# Single-residue replacements in a nanobody against a globin-sensor domain

The nanobody covers a helical surface of its target, a bacterial globin-sensor domain-containing protein. This surface is rich in glutamate, with basic and nonpolar side chains interspersed.

Target sequence: MVDSIKLLDVTEQNVEEIAEHWAMEVQKNKRTTHYQNIKKEKLVVYAIDFYRNLKKLLVPDDRIEFTQKYFLKYAKKCHEIGIPLHEAIYGLNLMRRHMWLYADFQAIFIDALEHNQAIDSIMRIMLMMDYAVYEITQYYLDKQ

Starting nanobody sequence: EVQLVESGGGLVQAGGSLRLSCVASGIPKLSKAMAWYRQPPGNERDWVATIYRDSTFYADSVKGRFTVSRDNAKNTLYLQMNSLEPEDTATYYCWDLSRDIWGQGTLVTVSS

This is the structural model for those sequences.
């Protein structure tokens, strides 16, 4: 597939802003209270890493190994800094939400082709999240 | 064309100091998030330090010895390395986290 994925391009062009919004939300959100124990600027750096790797996480091919390794590292980091499992999952869902909210405010879906690319991107993100939930949950259970 | 060029590496005795520079060209300013990594001979790249705006973060192995800083007017990122140890021997890379752009590296060798 050689199609341009506009959602991913917009995300890459704006990773610092999206990450800053995520970090502010994850420290205010009642479902992610343990993130308040981490300096906001450090959370921003973690989120920049996620958003800039998004194309690699979503590119369709037989190489799910990158995605599995990435979320294993994500789980290890969350566990090391004291984020409980349910907050690690919720915080990741917030990363997905903030990417989508940013794209919506930029009104990037202005014709039928871009609309179909956005739908395809949503489906790829859903699959990525399925793999992420599996890897993160398995890691935390293995540590119990 | 965006380029990061490191400099300031060299041979130094254990206990000595070096200051690395990373000059960015082809962009009006450095990203808010910049980092230093190092690759010891025959090993993978290891994180050294990150700067985001005015906040700095360090790997445990370099805390208290290394200081990352920047001069936005000169589009330059710095790494001040004090109390150098032979284990600090590596090629040091500058990394723009947001743009995902790496420099070519500068070799630091710390002799016993």
């Amino acid at each position: 597939m050689v199609d341009s994925i506009k959602l991913l391009d917009v995300t890459e062009q704006n990773v610092e802003e999206i990450a800053e919004h995520w970090a502010m939300e994850v420290q205010k959100n009642k479902r992610t209270t343990h993130y308040q124990n981490i300096k906001k600027e450090k959370l921003v750096v973690y989120a920049i890493d996620f958003y800039r790797n998004l194309k690699k996480l979503l590119v369709p091919d037989d190489r799910i190994e990158f995605t599995q390794k990435y979320f294993l590292k994500y789980a290890k980091k969350c566990h090391e800094i004291g984020i409980p499992l349910h907050e690690a999952i919720y915080g990741l869902n917030l990363m997905r939400r903030h990417m989508w909210l940013y794209a919506d405010f930029q009104a990037i879906f202005i014709d039928a082709l871009e609309h179909n690319q956005a739908i395809d991107s949503i489906m790829r993100i859903m699959l990525m999240m399925d793999y992420a939930v599996y890897e993160i949950t398995q890691y935390y259970l293995d540590k119990q | 064309e965006v380029q990061l060029v490191e400099s300031g590496g060299g041979l130094v005795q254990a206990g000595g100091s070096l200051r690395l520079s990373c000059v960015a060209s082809g962009i009006p300013k450095l990203s808010k998030a910049m980092a230093w990594y190092r690759q010891p001979p025959g090993n993978e790249r290891d994180w050294v330090a990150t700067i985001y705006r005015d906040s700095t973060f360090y790997a445990d192995s370099v805390k208290g010895r290394f200081t990352v800083s920047r001069d936005n007017a000169k589009n330059t990122l710095y790494l001040q390395m004090n109390s150098l140890e032979p284990e600090d021997t590596a090629t040091y890379y500058c990394w723009d986290l947001s743009r995902d752009i790496w420099g070519q590296g500068t070799l630091v060798t710390v002799s016993s």

All structures and all effects on binding are inferred from computation rather than measured. Numbering is sequential along each chain and follows no antibody scheme. Each design makes one replacement in a binding loop (CDR) of the parent sequence, meaning the best nanobody so far.

## 1. F57L

In a word, predicted binding with F57L is better. In the starting CDR2, F57 lies against target E41 and K42. The pose shifts with leucine, which instead meets target V45, Y46 and D49.

Binder K32 and A33 exchange their backbone hydrogen bonds to target E16 for a salt bridge and a packing contact, respectively. Binder W47 reaches target R52, while binder T50 leaves target V45. The smaller side chain may let the whole nanobody settle more favorably. F57L is carried forward.

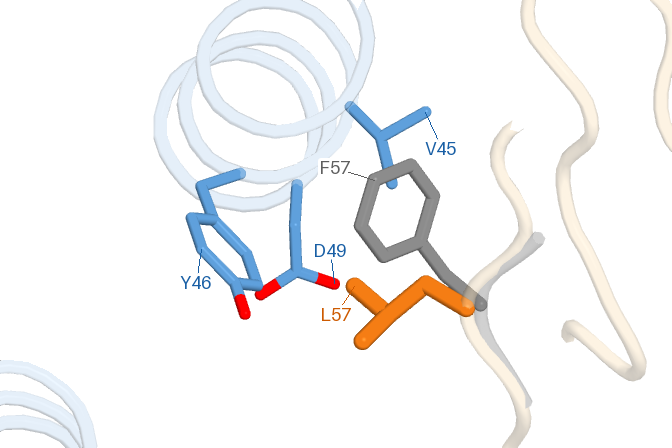
F57L beside target V45, Y46 and D49, with the old binder laid onto the new pose (old side chain gray, new orange, target residues blue). Dashes in these pictures mark polar contacts in a single prediction; the text goes by what most predictions agree on, which may be fewer bonds.

## 2. K32T

The predicted outcome for K32T, relative to the parent sequence, is a large loss. K32 in CDR1 forms salt bridges with target E16 and E20, whereas threonine only grazes E16. The short, neutral side chain probably leaves this acidic pair poorly compensated. New contacts elsewhere, including a salt bridge from binder R53 to target E41, do not make up the difference.

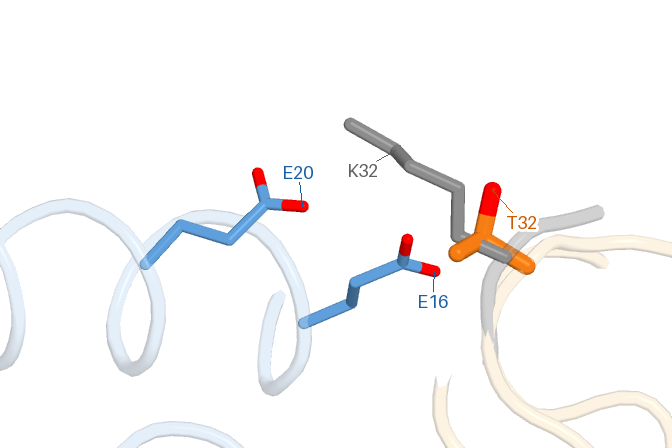
K32T with target E16 and E20.

## 3. K32E

With K32E, modelled binding deteriorates. Both salt bridges to target E16 and E20 again disappear, and glutamate hardly reaches E16. Together, the two replacements suggest that a positive charge matters here, although the contacts do not explain why glutamate costs less than threonine. The binder keeps K32.

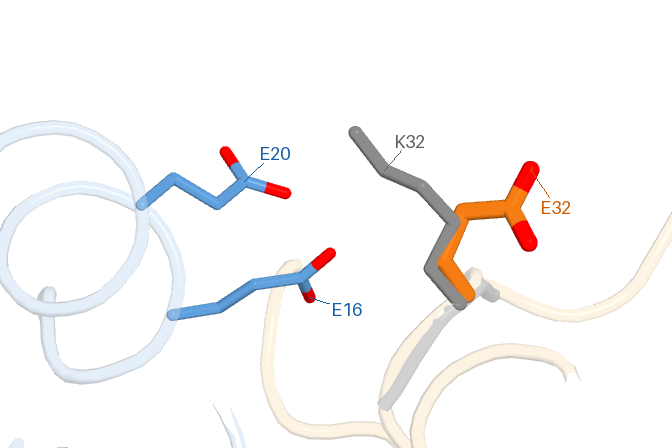
K32E with target E16 and E20.

## 4. Y52I

The Y52I variant is predicted to be a far worse binder than the parent sequence. Y52 in CDR2 spans target E16, E20, E41, V44 and I48 and hydrogen-bonds to E20. With isoleucine, the nanobody cannot be placed reliably. The broad ring and its hydroxyl plausibly provide an anchor that a smaller aliphatic group cannot.

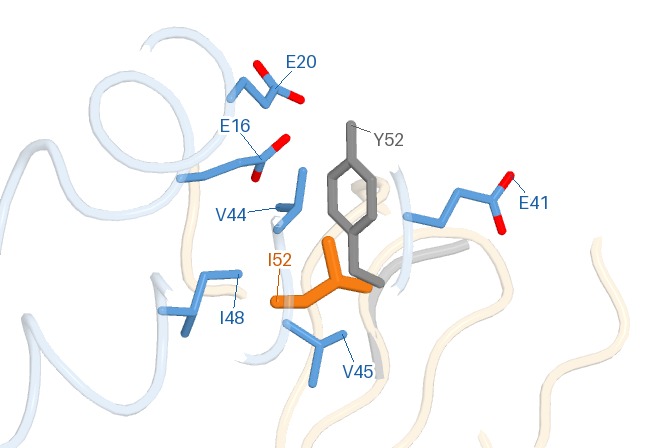
Y52I laid onto the parent pose, with target E16, E20, E41, V44, V45 and I48.

## 5. A33F

Expected affinity after A33F is sharply reduced. A33 in CDR1 rests against target E16, and the phenylalanine variant has no dependable binding geometry. A likely reason is that a bulky, nonpolar ring does not fit where a methyl group sits close to an acidic surface.

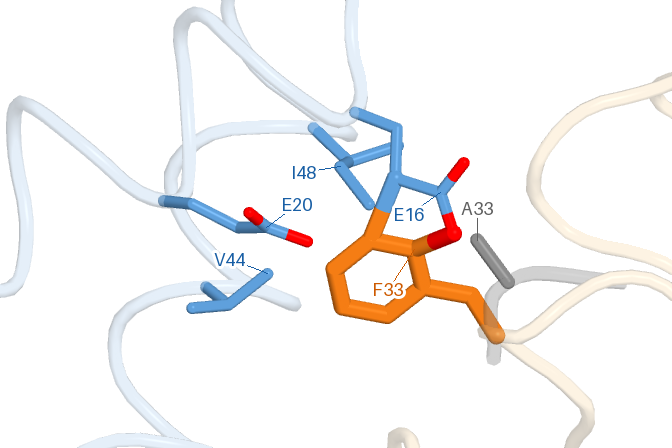
A33F with target E16, E20, V44 and I48.

## 6. S55K

Introducing S55K brings a steep decline in predicted binding. S55 in CDR2 sits against target E41 and K42, but no convincing arrangement emerges with lysine. Although it could in principle pair with the glutamate, the long, positive side chain may crowd the site or repel target K42.

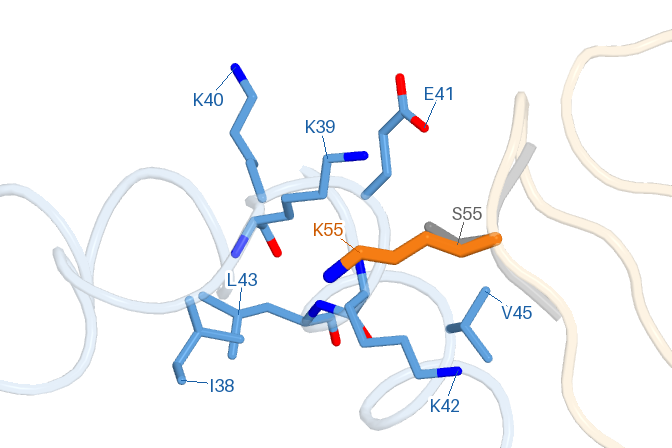
S55K laid onto the parent pose, with target residues including K40, E41, K42 and V45.

## 7. S55N

The prediction for S55N is, in a word, worse. Asparagine keeps the contact with target E41 but loses K42, and neighboring binder T56 loses its backbone hydrogen bond to that same lysine. Both larger residues therefore fare worse than serine, suggesting that a small side chain lets the loop approach closely. The binder retains S55.

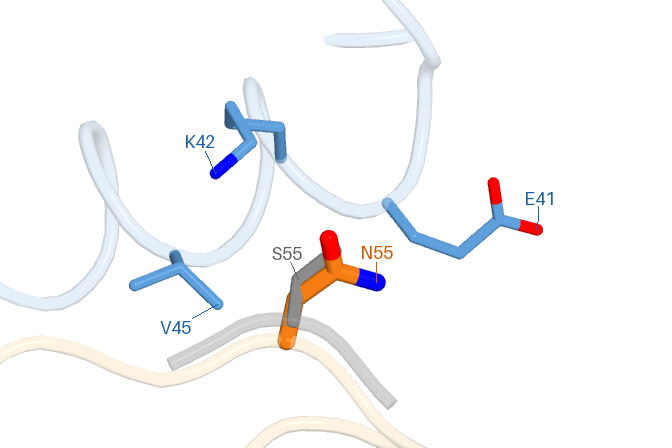
S55N with target E41, K42 and V45.

## 8. T56D

Against the parent sequence, the computed outcome for T56D is about even. This CDR2 position keeps its backbone hydrogen bond to target K42, and aspartate adds a salt bridge to it. Binder T50 also regains target V45. The new charge pair brings no clear benefit, perhaps because water competes for both partners. T56D is not adopted.

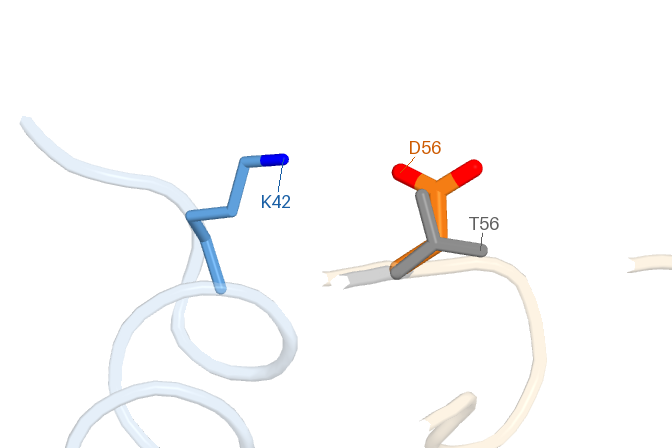
T56D with target K42.

## 9. Y52F

With Y52F, predicted binding deteriorates severely. Phenylalanine preserves the ring but lacks the hydroxyl available for hydrogen bonding to target E20, and the complex no longer has a trustworthy pose. Since isoleucine also lacks this group, both results point to the hydrogen bond as an important part of the anchor. Tyrosine stays.

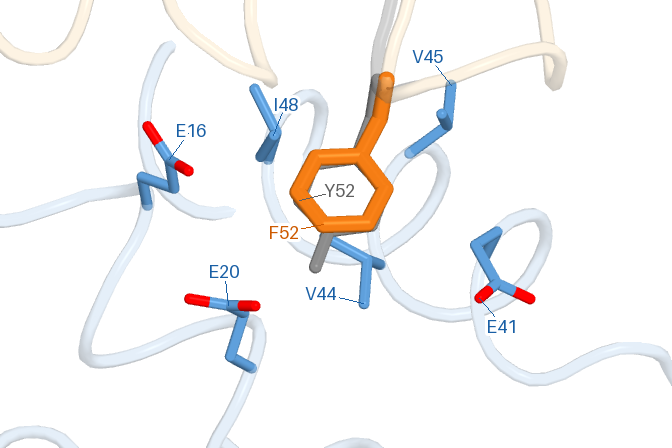
Y52F with target E16, E20, E41, V44, V45 and I48.

## 10. L57Y

As modelled, L57Y looks like a much poorer binder than the parent sequence. Leucine fits against target V45, Y46 and D49, whereas tyrosine leaves the nanobody's placement uncertain. Both aromatic residues seen at this position trail leucine, so the site appears to suit a compact aliphatic group better than a rigid ring.

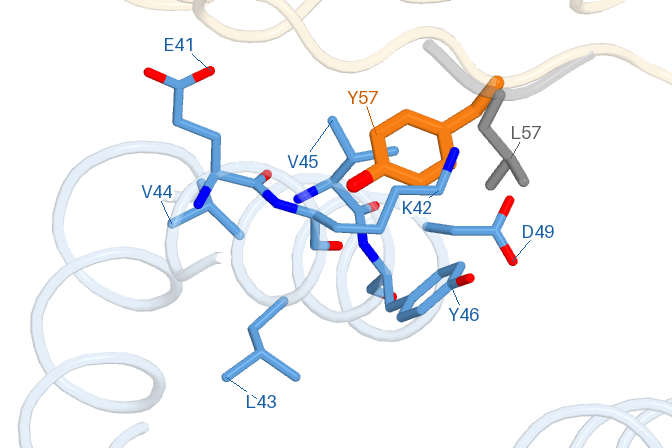
L57Y laid onto the parent pose, with target residues including E41, K42, V45, Y46 and D49.

## 11. D100Y

Predicted affinity after D100Y is improved. D100 in CDR3 pairs with target R52 in the starting complex but has no stable partner in the parent sequence. Tyrosine lies against target E12 and Q13, and binder L97 gains contact with target I48. The benefit may come from covering more surface while removing a negative charge near an acidic region. D100Y joins F57L in the parent sequence.

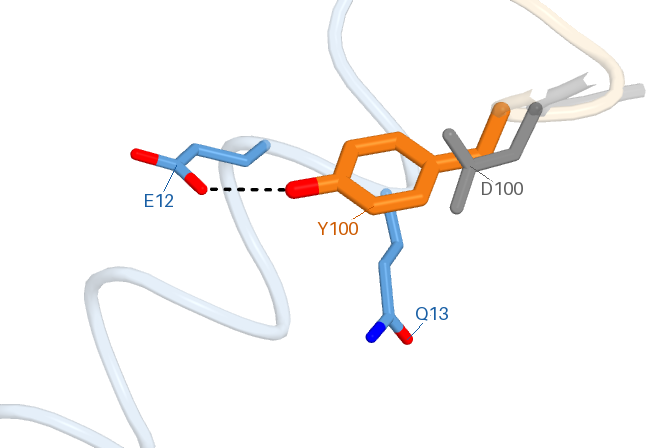
D100Y with target E12 and Q13.

## 12. L97Y

Introducing L97Y yields an improvement in computed binding. Leucine at this CDR3 position touches target I48, while tyrosine reaches both I48 and V15. Binder Y52 loses its packing against target E16, and binder S98 loses its hydrogen bond to that residue. Broader coverage of the nonpolar patch apparently outweighs these losses. The parent sequence becomes F57L+D100Y+L97Y.

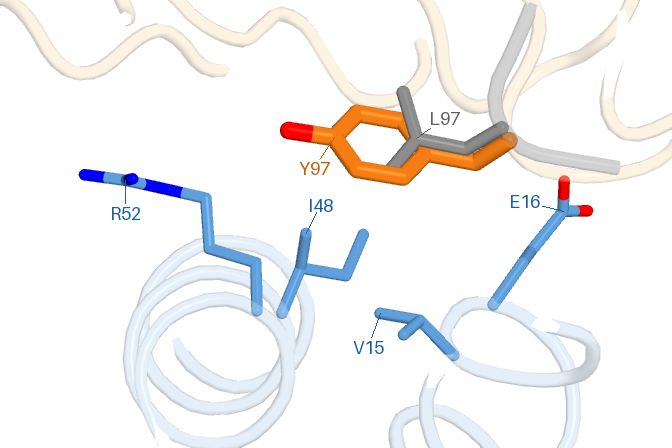
L97Y with target V15, E16, I48 and R52.

## 13. D54N

The predicted effect of D54N is best summed up as neutral. At this CDR2 position, aspartate and asparagine alike only brush target E41. The side chain is probably too peripheral for its charge to matter much, and the binder keeps D54.

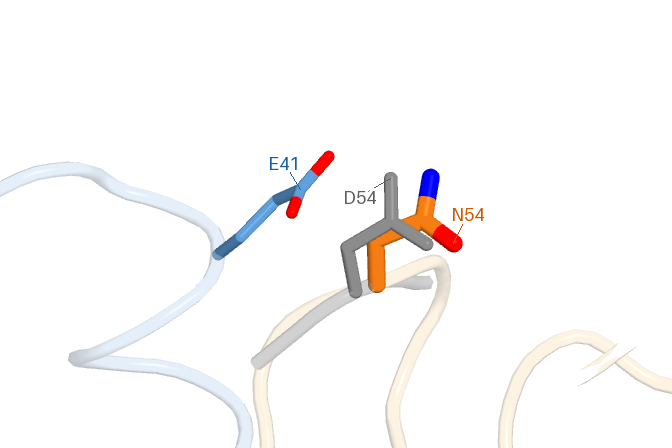
D54N with target E41.

## 14. Y97M

Compared with the parent sequence, the modelled binding outcome for Y97M is a loss. Methionine holds target I48 but gives up V15, while binder Y52 and S98 recover their contacts with target E16. This mirrors the leucine pattern and supports the inference that spanning both nonpolar residues is worth more than those contacts. The binder keeps Y97.

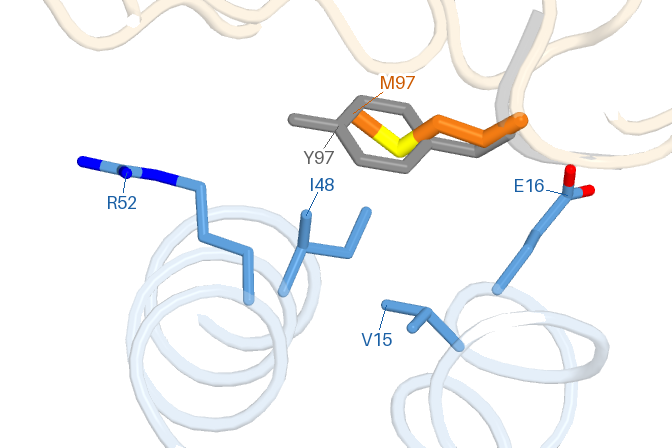
Y97M with target V15, E16, I48 and R52.

## 15. R53H

With R53H, expected binding holds steady. Both arginine and histidine at this CDR2 position lean on target E41. Arginine forms no salt bridge in the parent complex, which may explain why a mostly neutral ring serves about as well. R53H is not carried forward.

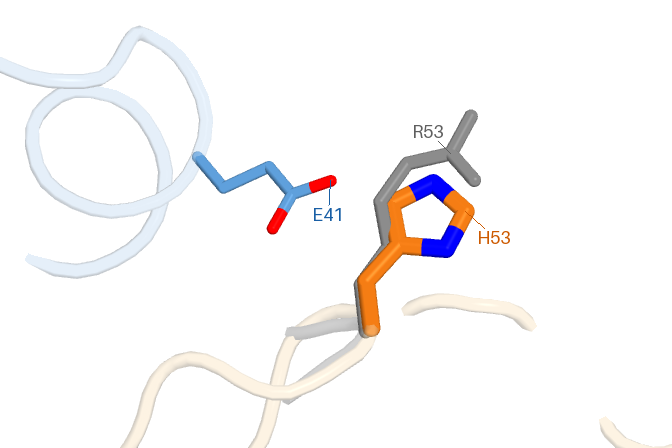
R53H with target E41.

## 16. Y100F

The Y100F variant is predicted to bind neither better nor worse than the parent sequence. In the current complex, binder Y100 hydrogen-bonds to target E12 as well as resting against E12 and Q13. Phenylalanine keeps the packing without that bond, and binder S98 regains its hydrogen bond to target E16. The ring may supply most of the benefit, or one bond may offset the other. Tyrosine is retained.

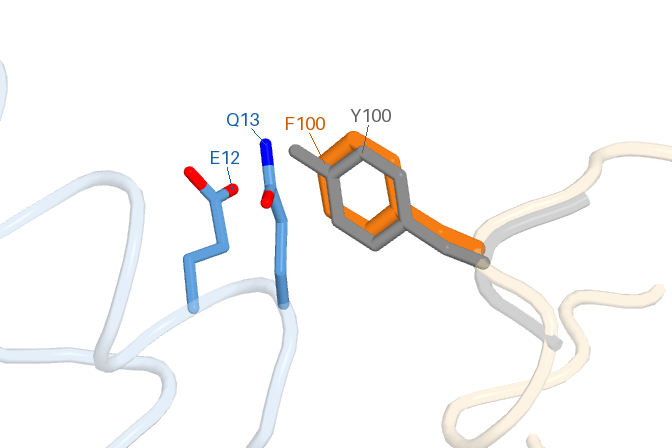
Y100F with target E12 and Q13.

## Final design and interface preferences

The best design is F57L+L97Y+D100Y. It has a confidently modelled interface and is predicted to bind far better than the starting nanobody.

Final sequence: EVQLVESGGGLVQAGGSLRLSCVASGIPKLSKAMAWYRQPPGNERDWVATIYRDSTLYADSVKGRFTVSRDNAKNTLYLQMNSLEPEDTATYYCWDYSRYIWGQGTLVTVSS

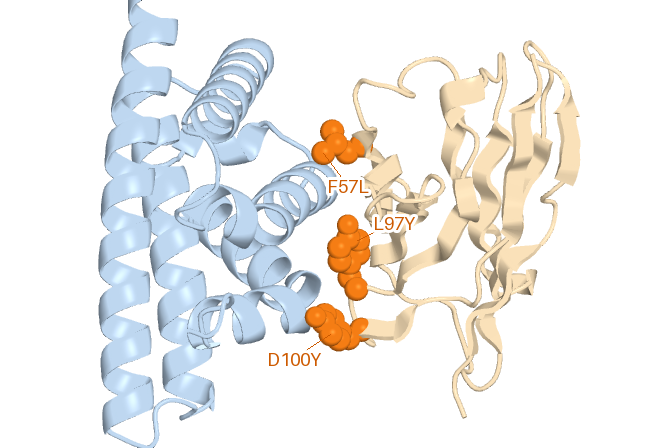
The whole final complex, with the target pale blue, the binder pale orange and the side chains of F57L+L97Y+D100Y as orange spheres.

The predictions favor a binder that meets target E16 and E20 with a lysine at position 32, and that uses a tyrosine at 52 to hydrogen-bond to target E20 while covering V44, V45 and I48. Around this core, they favor leucine at binder position 57 against target V45 and D49, tyrosine at 97 across target V15 and I48, and an aromatic ring at 100 beside target E12 and Q13. The binder framework also takes part, with W47 against target R52 and D60 paired with target K73, although neither position is varied.

The replacements tried at binder positions 53, 54 and 56 make little predicted difference, even when a salt bridge is added. The predictions disfavor removing the binder's positive charge at 32 or its hydroxyl at 52, enlarging the small residues at 33 and 55, placing an aromatic ring at 57, and using a side chain at 97 that misses target V15.